Side-chain preferences of a nanobody modelled against CyaY

The site on CyaY, an iron donor protein from Porticoccus, posed a problem of mixed chemistry. Its strands carried aliphatic and aromatic side chains close to lysine and arginine, so a binder had to cover nonpolar surface while accommodating positive charge. All structures and binding outcomes here were computed predictions, and none was measured experimentally.

Target sequence: MTEIGFTQLADELMLSVEDAIEGSGLDIDYESTGGVLTLTIEAENSKVIVSRQRAMSQVWLAARSGGFYLDHHDQNWRCTTTGETFEALLNRVCREQGAGEQEVFERSNG

Starting nanobody: QVQLQESGGGLVQAGGSLRLSCAASGSLDGLLAMGWYRQAPGKEREFVAGILDDGNLMYADSVKGRFTISRDNDTVYLQMNSLKPEDTAVYYCAARLLEDDDDGDSEEYWGQGTQVTVSS

This is the structural model for those sequences.
């Protein structure tokens, strides 16, 4: 993946998180400053951070359970250690950190 | 550019404790997180524990409850209790900083590593 292609895909992913939060109705605040997306899950005042690492063509996600790296393959971002899609990973860490039962990204059937 | 120096590794019997230190020098402007990764022979490097610049803590499930990360100024510590043979690895300090001339890209900086060996 070229650096130009990576940056566009990563930016689209990070914007999709903001849109999903807005659509979810969950009590999660977000701030995008300096290209770092910081989520605050208000129930526990806990954080999730998303940033880009262009040199490695990876997205980094930091959550209470760890720092995760995601590669883009076949139109999906996947965690290198767990195999989860970005959406599944984000849903999981948010639930673990107090977001409740509703998911940030709804599962798509079509 | 930041430089990271680990210390505190060594040989310890199972059930024992060690405390790792990571001293950072150079500029920490743009710091997002500092933490620890480890790599056992024949395995990929894996996350152990981290601390965000605002003080929020992160732990891998395999070490939660046994390891405690803390930060004092430019030094990060990892207190490792109830050590098990599977904790044997080279432990690396890492820091993630925003790049000065980039629009929000971050970069990782790594120490040289310190060996931890837990004998059964």
């Amino acid at each position: 993946m070229t650096e130009i292609g990576f940056t566009q895909l990563a930016d689209e992913l990070m914007l999709s998180v903001e849109d999903a939060i807005e659509g979810s109705g969950l009590d999660i605040d977000y701030e995008s400053t300096g290209g770092v997306l910081t989520l605050t899950i208000e129930a526990e005042n806990s954080k999730v951070i998303v940033s880009r690492q262009r040199a490695m063509s990876q997205v980094w996600l930091a959550a209470r359970s760890g720092g995760f790296y995601l590669d883009h393959h076949d139109q999906n971002w996947r965690c290198t250690t767990t195999g989860e899609t970005f959406e599944a990973l984000l849903n999981r860490v948010c639930r673990e950190q107090g977001a409740g039962e509703q998911e940030v990204f709804e599962r798509s059937n079509g | 550019q930041v430089q990271l120096q680990e210390s505190g590794g060594g040989l310890v019997q199972a059930g024992g404790s060690l405390r790792l230190s990571c001293a950072a020098s150079g500029s920490l402007d743009g710091l997002l997180a500092m933490g620890w990764y480890r790599q056992a022979p024949g395995k990929e490097r894996e996350f152990v524990a981290g601390i965000l610049d605002d003080g929020n803590l992160m732990y891998a499930d395999s070490v939660k409850g046994r390891f405690t990360i803390s930060r004092d100024n430019d030094t990060v510590y990892l207190q490792m209790n109830s050590l098990k043979p599977e904790d044997t690895a080279v432990y690396y300090c890492a820091a993630r900083l925003l790049e000065d001339d980039d629009d929000g890209d971050s970069e990782e900086y790594w120490g040289q590593g310190t060996q931890v060996t837990v004998s059964s």

Residues were numbered sequentially along each chain, not by an antibody scheme. Each mutant was made from the working design, the best binder so far, initially the starting nanobody.

The first mutant changed R to N at position 96 in CDR3, where arginine hydrogen-bonded to target Q53 and lay against W60. Predicted affinity fell. Asparagine kept both contacts, but the binder lost a backbone bond to target R64 and a salt bridge to R54. The shorter side chain may have seated the binder differently.

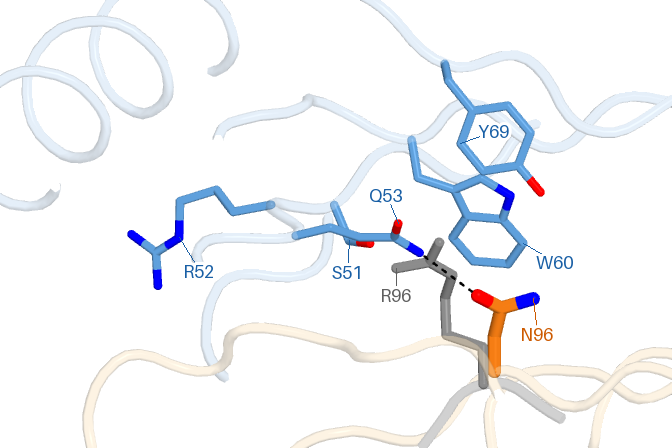
R to N at position 96, with the old side chain gray, the new one orange and target residues, including Q53 and W60, blue. Each close-up shows one of several predicted models, with close polar atoms joined by dashes; the text follows the consensus of the predictions, so the two can differ.

The next mutant combined Y to F at position 59, a CDR2 residue whose backbone bonded to target R64, with R to G at position 96, beside target Q53 and W60. With these in place, predicted binding fell sharply. No reliable complex emerged; leaving target W60 uncovered was one possible cause.

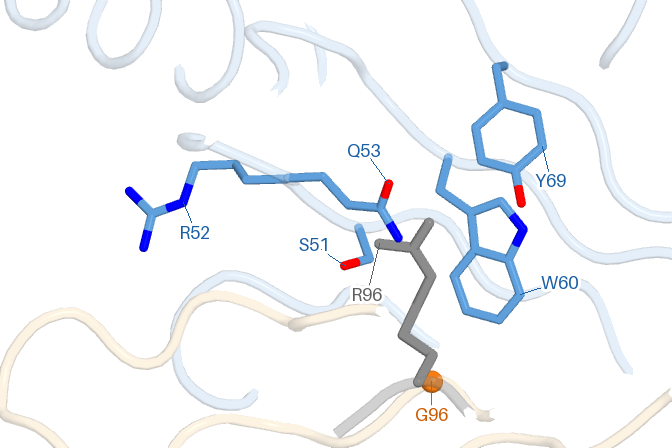
R to G at position 96, near target Q53, W60 and Y69.

L to W at position 52 in CDR2 accompanied S to Y at position 106 in CDR3. Leucine had touched target I49, and serine had hydrogen-bonded to S51 and the R52 backbone. The complex was predicted to be far looser. Its geometry was uncertain, though either large ring could have crowded the interface.

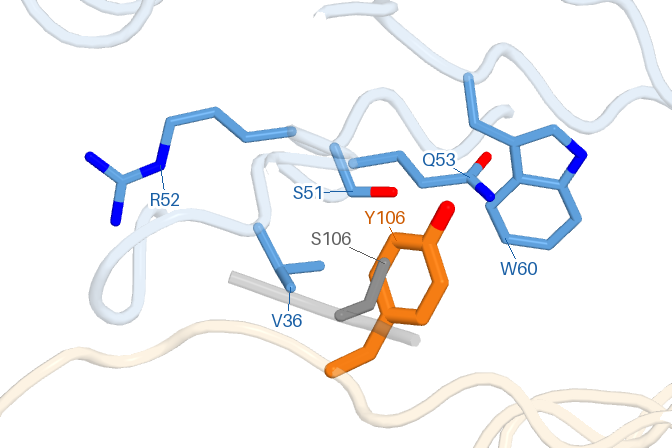
S to Y at position 106, near target S51, R52 and W60.

Y to F at position 59 was then paired with S to T at position 106, where the old residues made backbone bonds to target R64 and R52, respectively. Predicted affinity rose, and this became the working design. Both backbone links persisted while the bond to target S51 disappeared, so the contacts did not explain the gain.

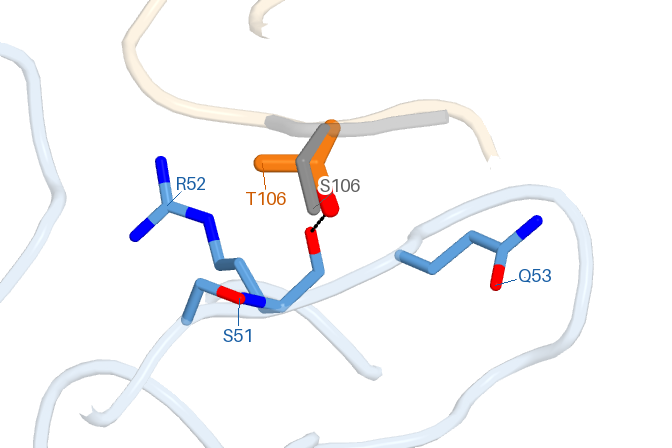
S to T at position 106, beside target S51, R52 and Q53.

M to L at position 58 in CDR2 came with D to Q at position 105 in CDR3. Methionine had spanned target A62, A63 and R64, and aspartate had formed salt bridges with R52 and R54. Modelled binding dropped steeply. Leucine reached only A63, while glutamine touched both arginines without offsetting their charge. Either deficit could have mattered.

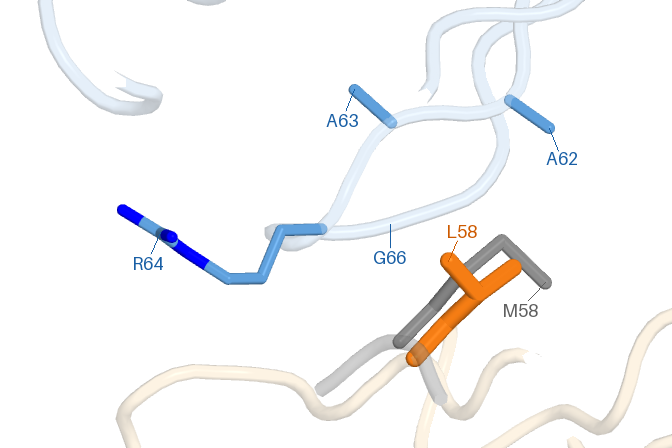
M to L at position 58, near target A62, A63 and R64.

M to D at position 58 and F to Y at position 59 altered the residues lying along target A62 to R64. A much looser complex was predicted, without a dependable arrangement. Since tyrosine had been tolerated originally, the likelier cause was aspartate's charge facing the target's alanines.

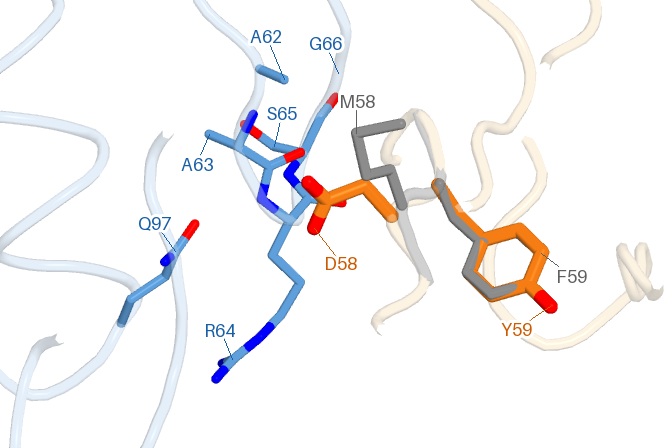
M to D at position 58 and F to Y at position 59, laid onto the earlier design's pose near target A62, A63 and R64.

Another mutant carried M to Q at position 58, against the same target stretch, and T to D at position 106, which had bonded to the target R52 backbone. The predicted loss of affinity was large, and the binder could not be placed reliably. Both edits added polarity that may have been costly to bury.

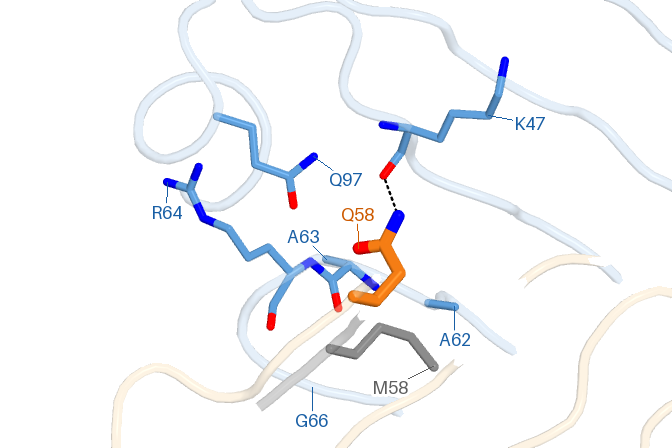
M to Q at position 58, near target A62, A63 and R64.

L to V at position 52 and D to A at position 105 shortened the residues meeting target I49 and the R52 and R54 pair, respectively. With both in place, predicted binding fell. Valine still touched I49 and alanine touched R54, but the aspartate's salt bridges vanished. Binder E99, D101 and D103 replaced D102 in pairing with target R54, perhaps compensating in part.

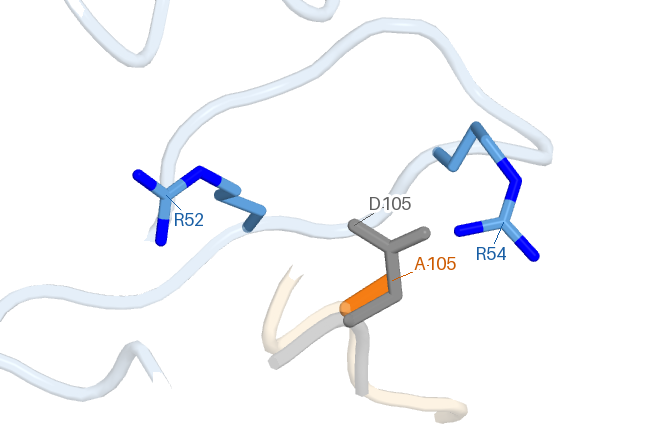
D to A at position 105, beside target R52 and R54.

L to S at position 52, facing target I49, was combined with D to A at position 102, a CDR3 salt-bridge partner of target R54. The modelled complex was much looser. Serine only grazed I49 and alanine had no lasting contact, suggesting a cost from lost nonpolar cover, lost charge pairing or both.

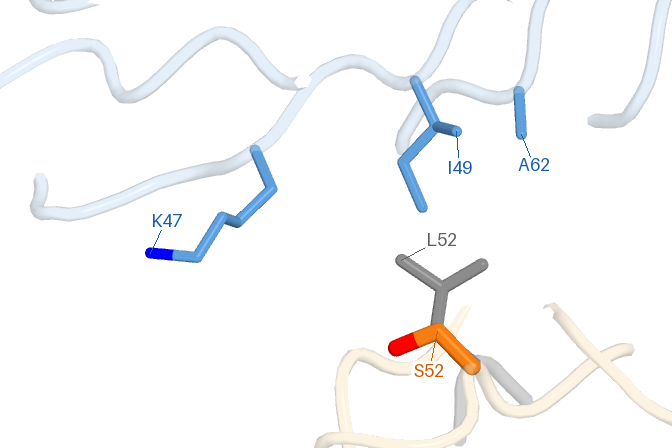
L to S at position 52, near target K47, I49 and A62.

L to Y at position 32 in CDR1 accompanied D to E at position 105. Leucine had rested among target V36, I49 and W60, and aspartate had paired with R52 and R54. Predicted affinity fell heavily, and no trustworthy structure resulted. Charge was conserved, so added bulk or length was a plausible cause.

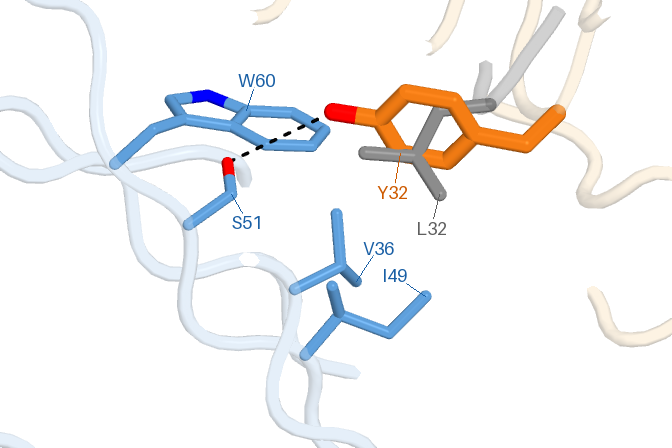
L to Y at position 32, near target V36, I49 and W60.

A single edit, N to Q at position 56, lengthened a CDR2 residue that had only brushed target K47. Predicted binding rose, and the edit joined the working design. Glutamine lay along K47 and hydrogen-bonded to its backbone, although binder D102 lost its salt bridge. The extra methylene probably brought the amide within reach.

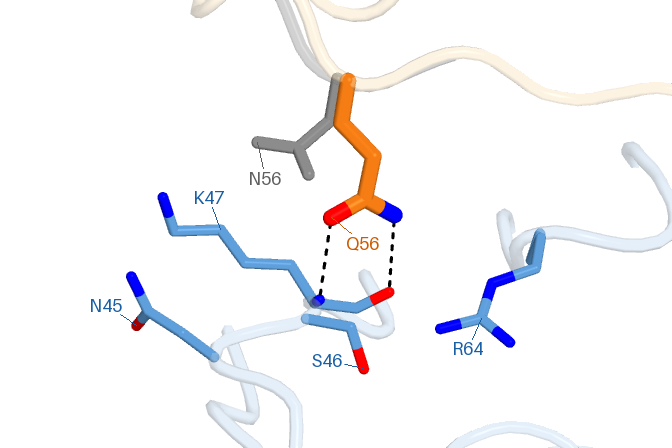
N to Q at position 56, near target S46 and K47.

R to F at position 96, against target W60, came with T to G at position 106, on the target R52 backbone. The complex was predicted to be tighter, and both edits were kept. Phenylalanine contacted target W60 and Y69, glycine retained the backbone pairing, and binder Y37 exchanged its hydrogen bond to target Y69 for one to G67. Aromatic packing plausibly helped, but neither edit was tested alone.

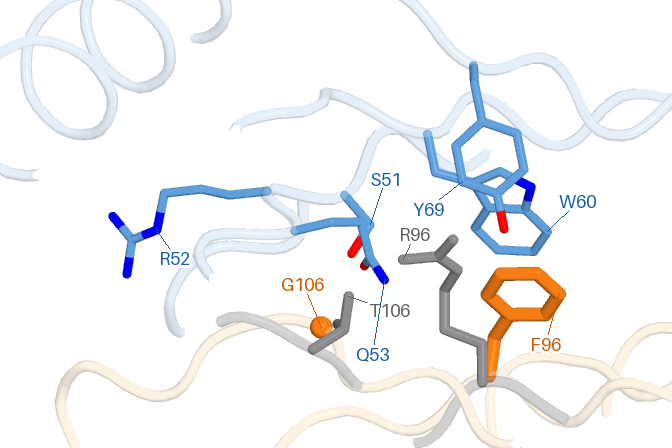
R to F at position 96 and T to G at position 106, near target R52, W60 and Y69.

F to S at position 96 removed the ring touching target W60 and Y69, while D to L at position 103 changed a CDR3 residue whose backbone bonded to target R52. A large loss of predicted affinity followed. Leucine preserved that bond, but serine reached only W60. Reduced aromatic cover or a less acidic loop may have been responsible.

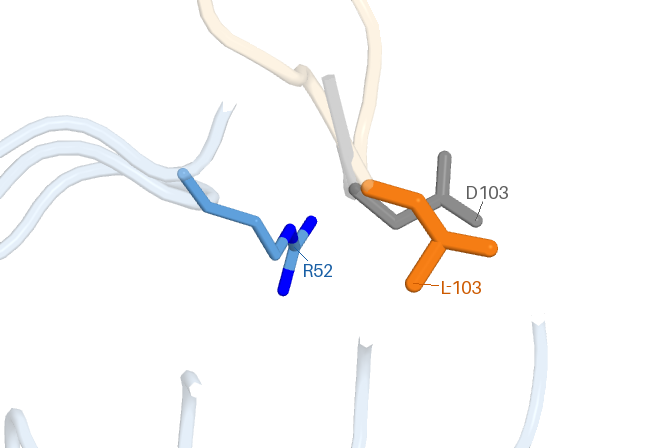
D to L at position 103, beside target R52.

D to E at position 103 and G to L at position 106 enlarged residues that held target R52 through their backbones. With these edits, modelled binding fell. Glutamate added a salt bridge to target R54, and leucine met S51, Q53 and W60, yet binder F96 lost target Y69. The leucine may have displaced the ring, outweighing the added contacts.

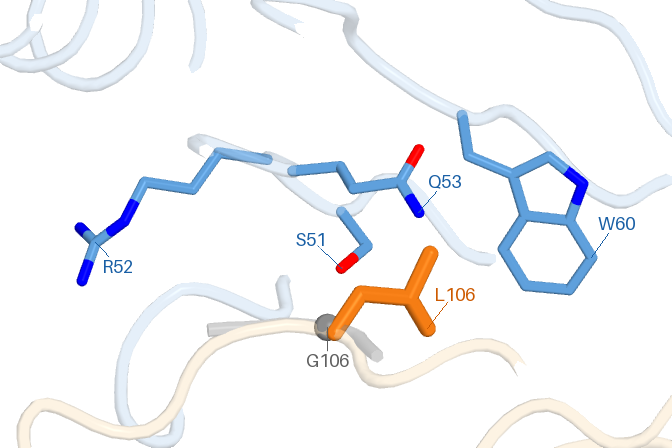
G to L at position 106, near target S51, Q53 and W60.

Q to I at position 56 was paired with F to L at position 59. Glutamine had engaged target S46 and K47, and the phenylalanine backbone had bonded to R64. The predicted complex was far looser and had no well-defined geometry. Isoleucine could not supply glutamine's side-chain hydrogen bond, although losing the ring may also have unsettled CDR2.

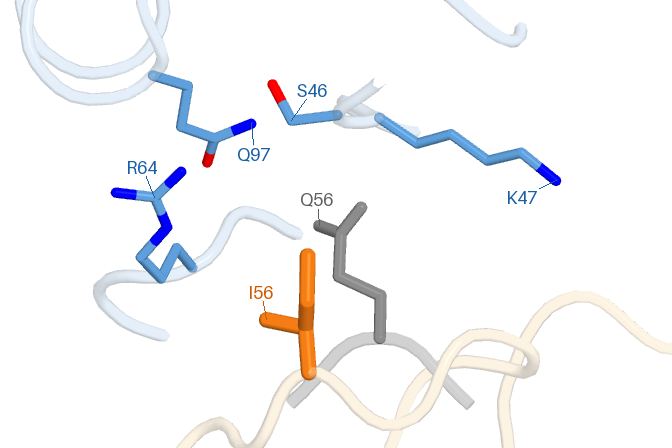
Q to I at position 56, near target S46 and K47.

D to P at position 54 replaced a CDR2 salt-bridge partner of target K47, and E to D at position 107 shortened a CDR3 residue that skimmed target Q53. Predicted affinity dropped greatly. Neither new residue held a stable contact, and binder D103 and G106 lost their bonds to target R52. Beyond the missing charge, altered loop shapes may have contributed.

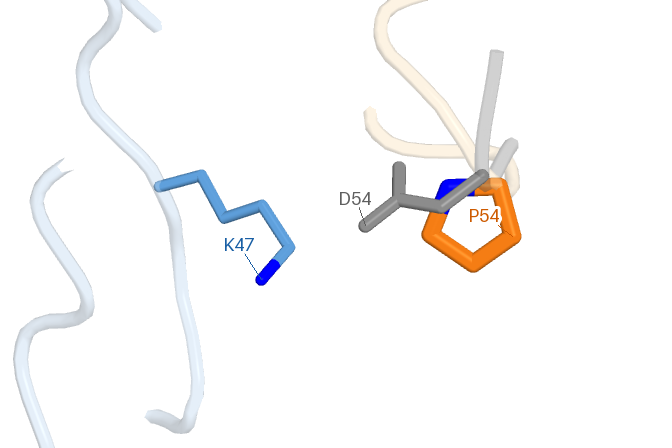
D to P at position 54, beside target K47.

L to S at position 57, a CDR2 residue in marginal contact with target R64, accompanied G to Y at position 106, paired with the target R52 backbone. Computed binding fell sharply. Serine made no persistent contact. Tyrosine spread over target S51, R52, Q53 and W60, but the backbone pairing broke and binder F96 left target Y69, again suggesting crowding.

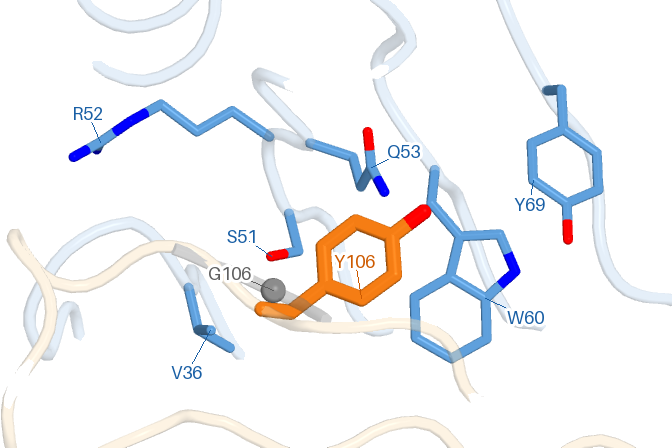
G to Y at position 106, near target S51, R52, Q53 and W60.

L to Y at position 32 and L to F at position 52 put rings where leucines had touched target V36 and I49. The complex was expected to be much looser, and no credible placement was found. These aliphatic patches may have left too little room for rigid rings.

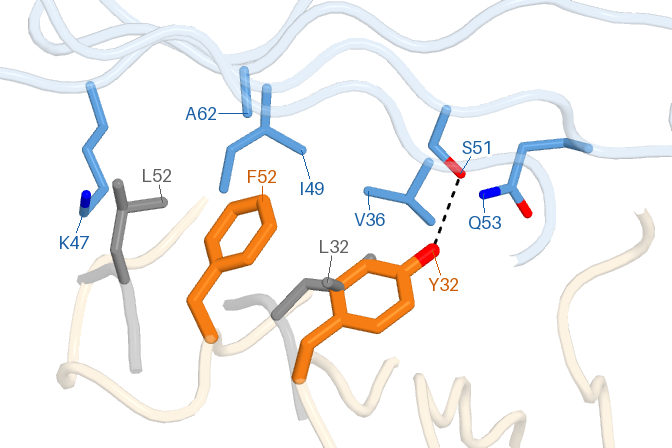
L to Y at position 32 and L to F at position 52, near target V36 and I49.

The best design overall carried N to Q at position 56, Y to F at position 59, R to F at position 96 and S to G at position 106. Its predicted binding was far better than that of the starting nanobody, and its interface was modelled with confidence.

Final nanobody: QVQLQESGGGLVQAGGSLRLSCAASGSLDGLLAMGWYRQAPGKEREFVAGILDDGQLMFADSVKGRFTISRDNDTVYLQMNSLKPEDTAVYYCAAFLLEDDDDGDGEEYWGQGTQVTVSS

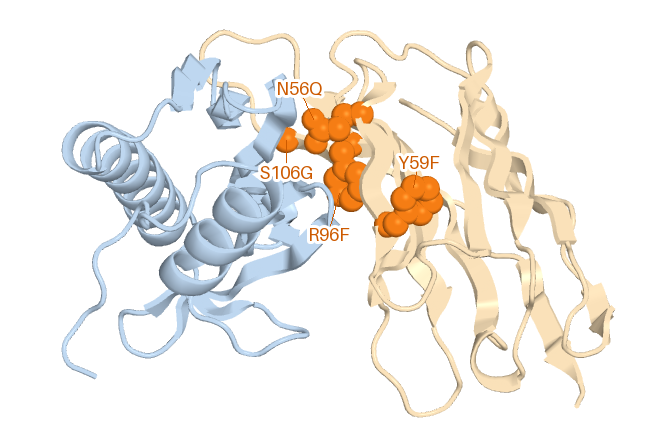
The whole final complex, with the target pale blue, the binder pale orange and side chains that differ from the start as orange spheres.

The predictions favored a binder with a closely fitted nonpolar face: L32 and L98 against target V36, L52 against target I49, M58 along target A62 and R64, and F96 against target W60 and Y69. Binder framework residues Y37 and F47 extended this face. Around it, the favored polar residues were binder D54 and Q56 at target K47, binder D105 at target R52 and R54, and binder E108 at target Q53 and Y69. Backbone bonds to target R64 and R52 were best served by an aromatic residue at binder position 59 and a small, neutral one at 106.

Most edits came in pairs, so individual preferences remained inferences. Within that limit, the predictions favored avoiding rings at binder positions 32 and 52, shorter side chains at 52 and 96, polar residues at 58, proline at 54, replacement of D105, and bulk or charge at 106, even where a larger residue touched more of the target.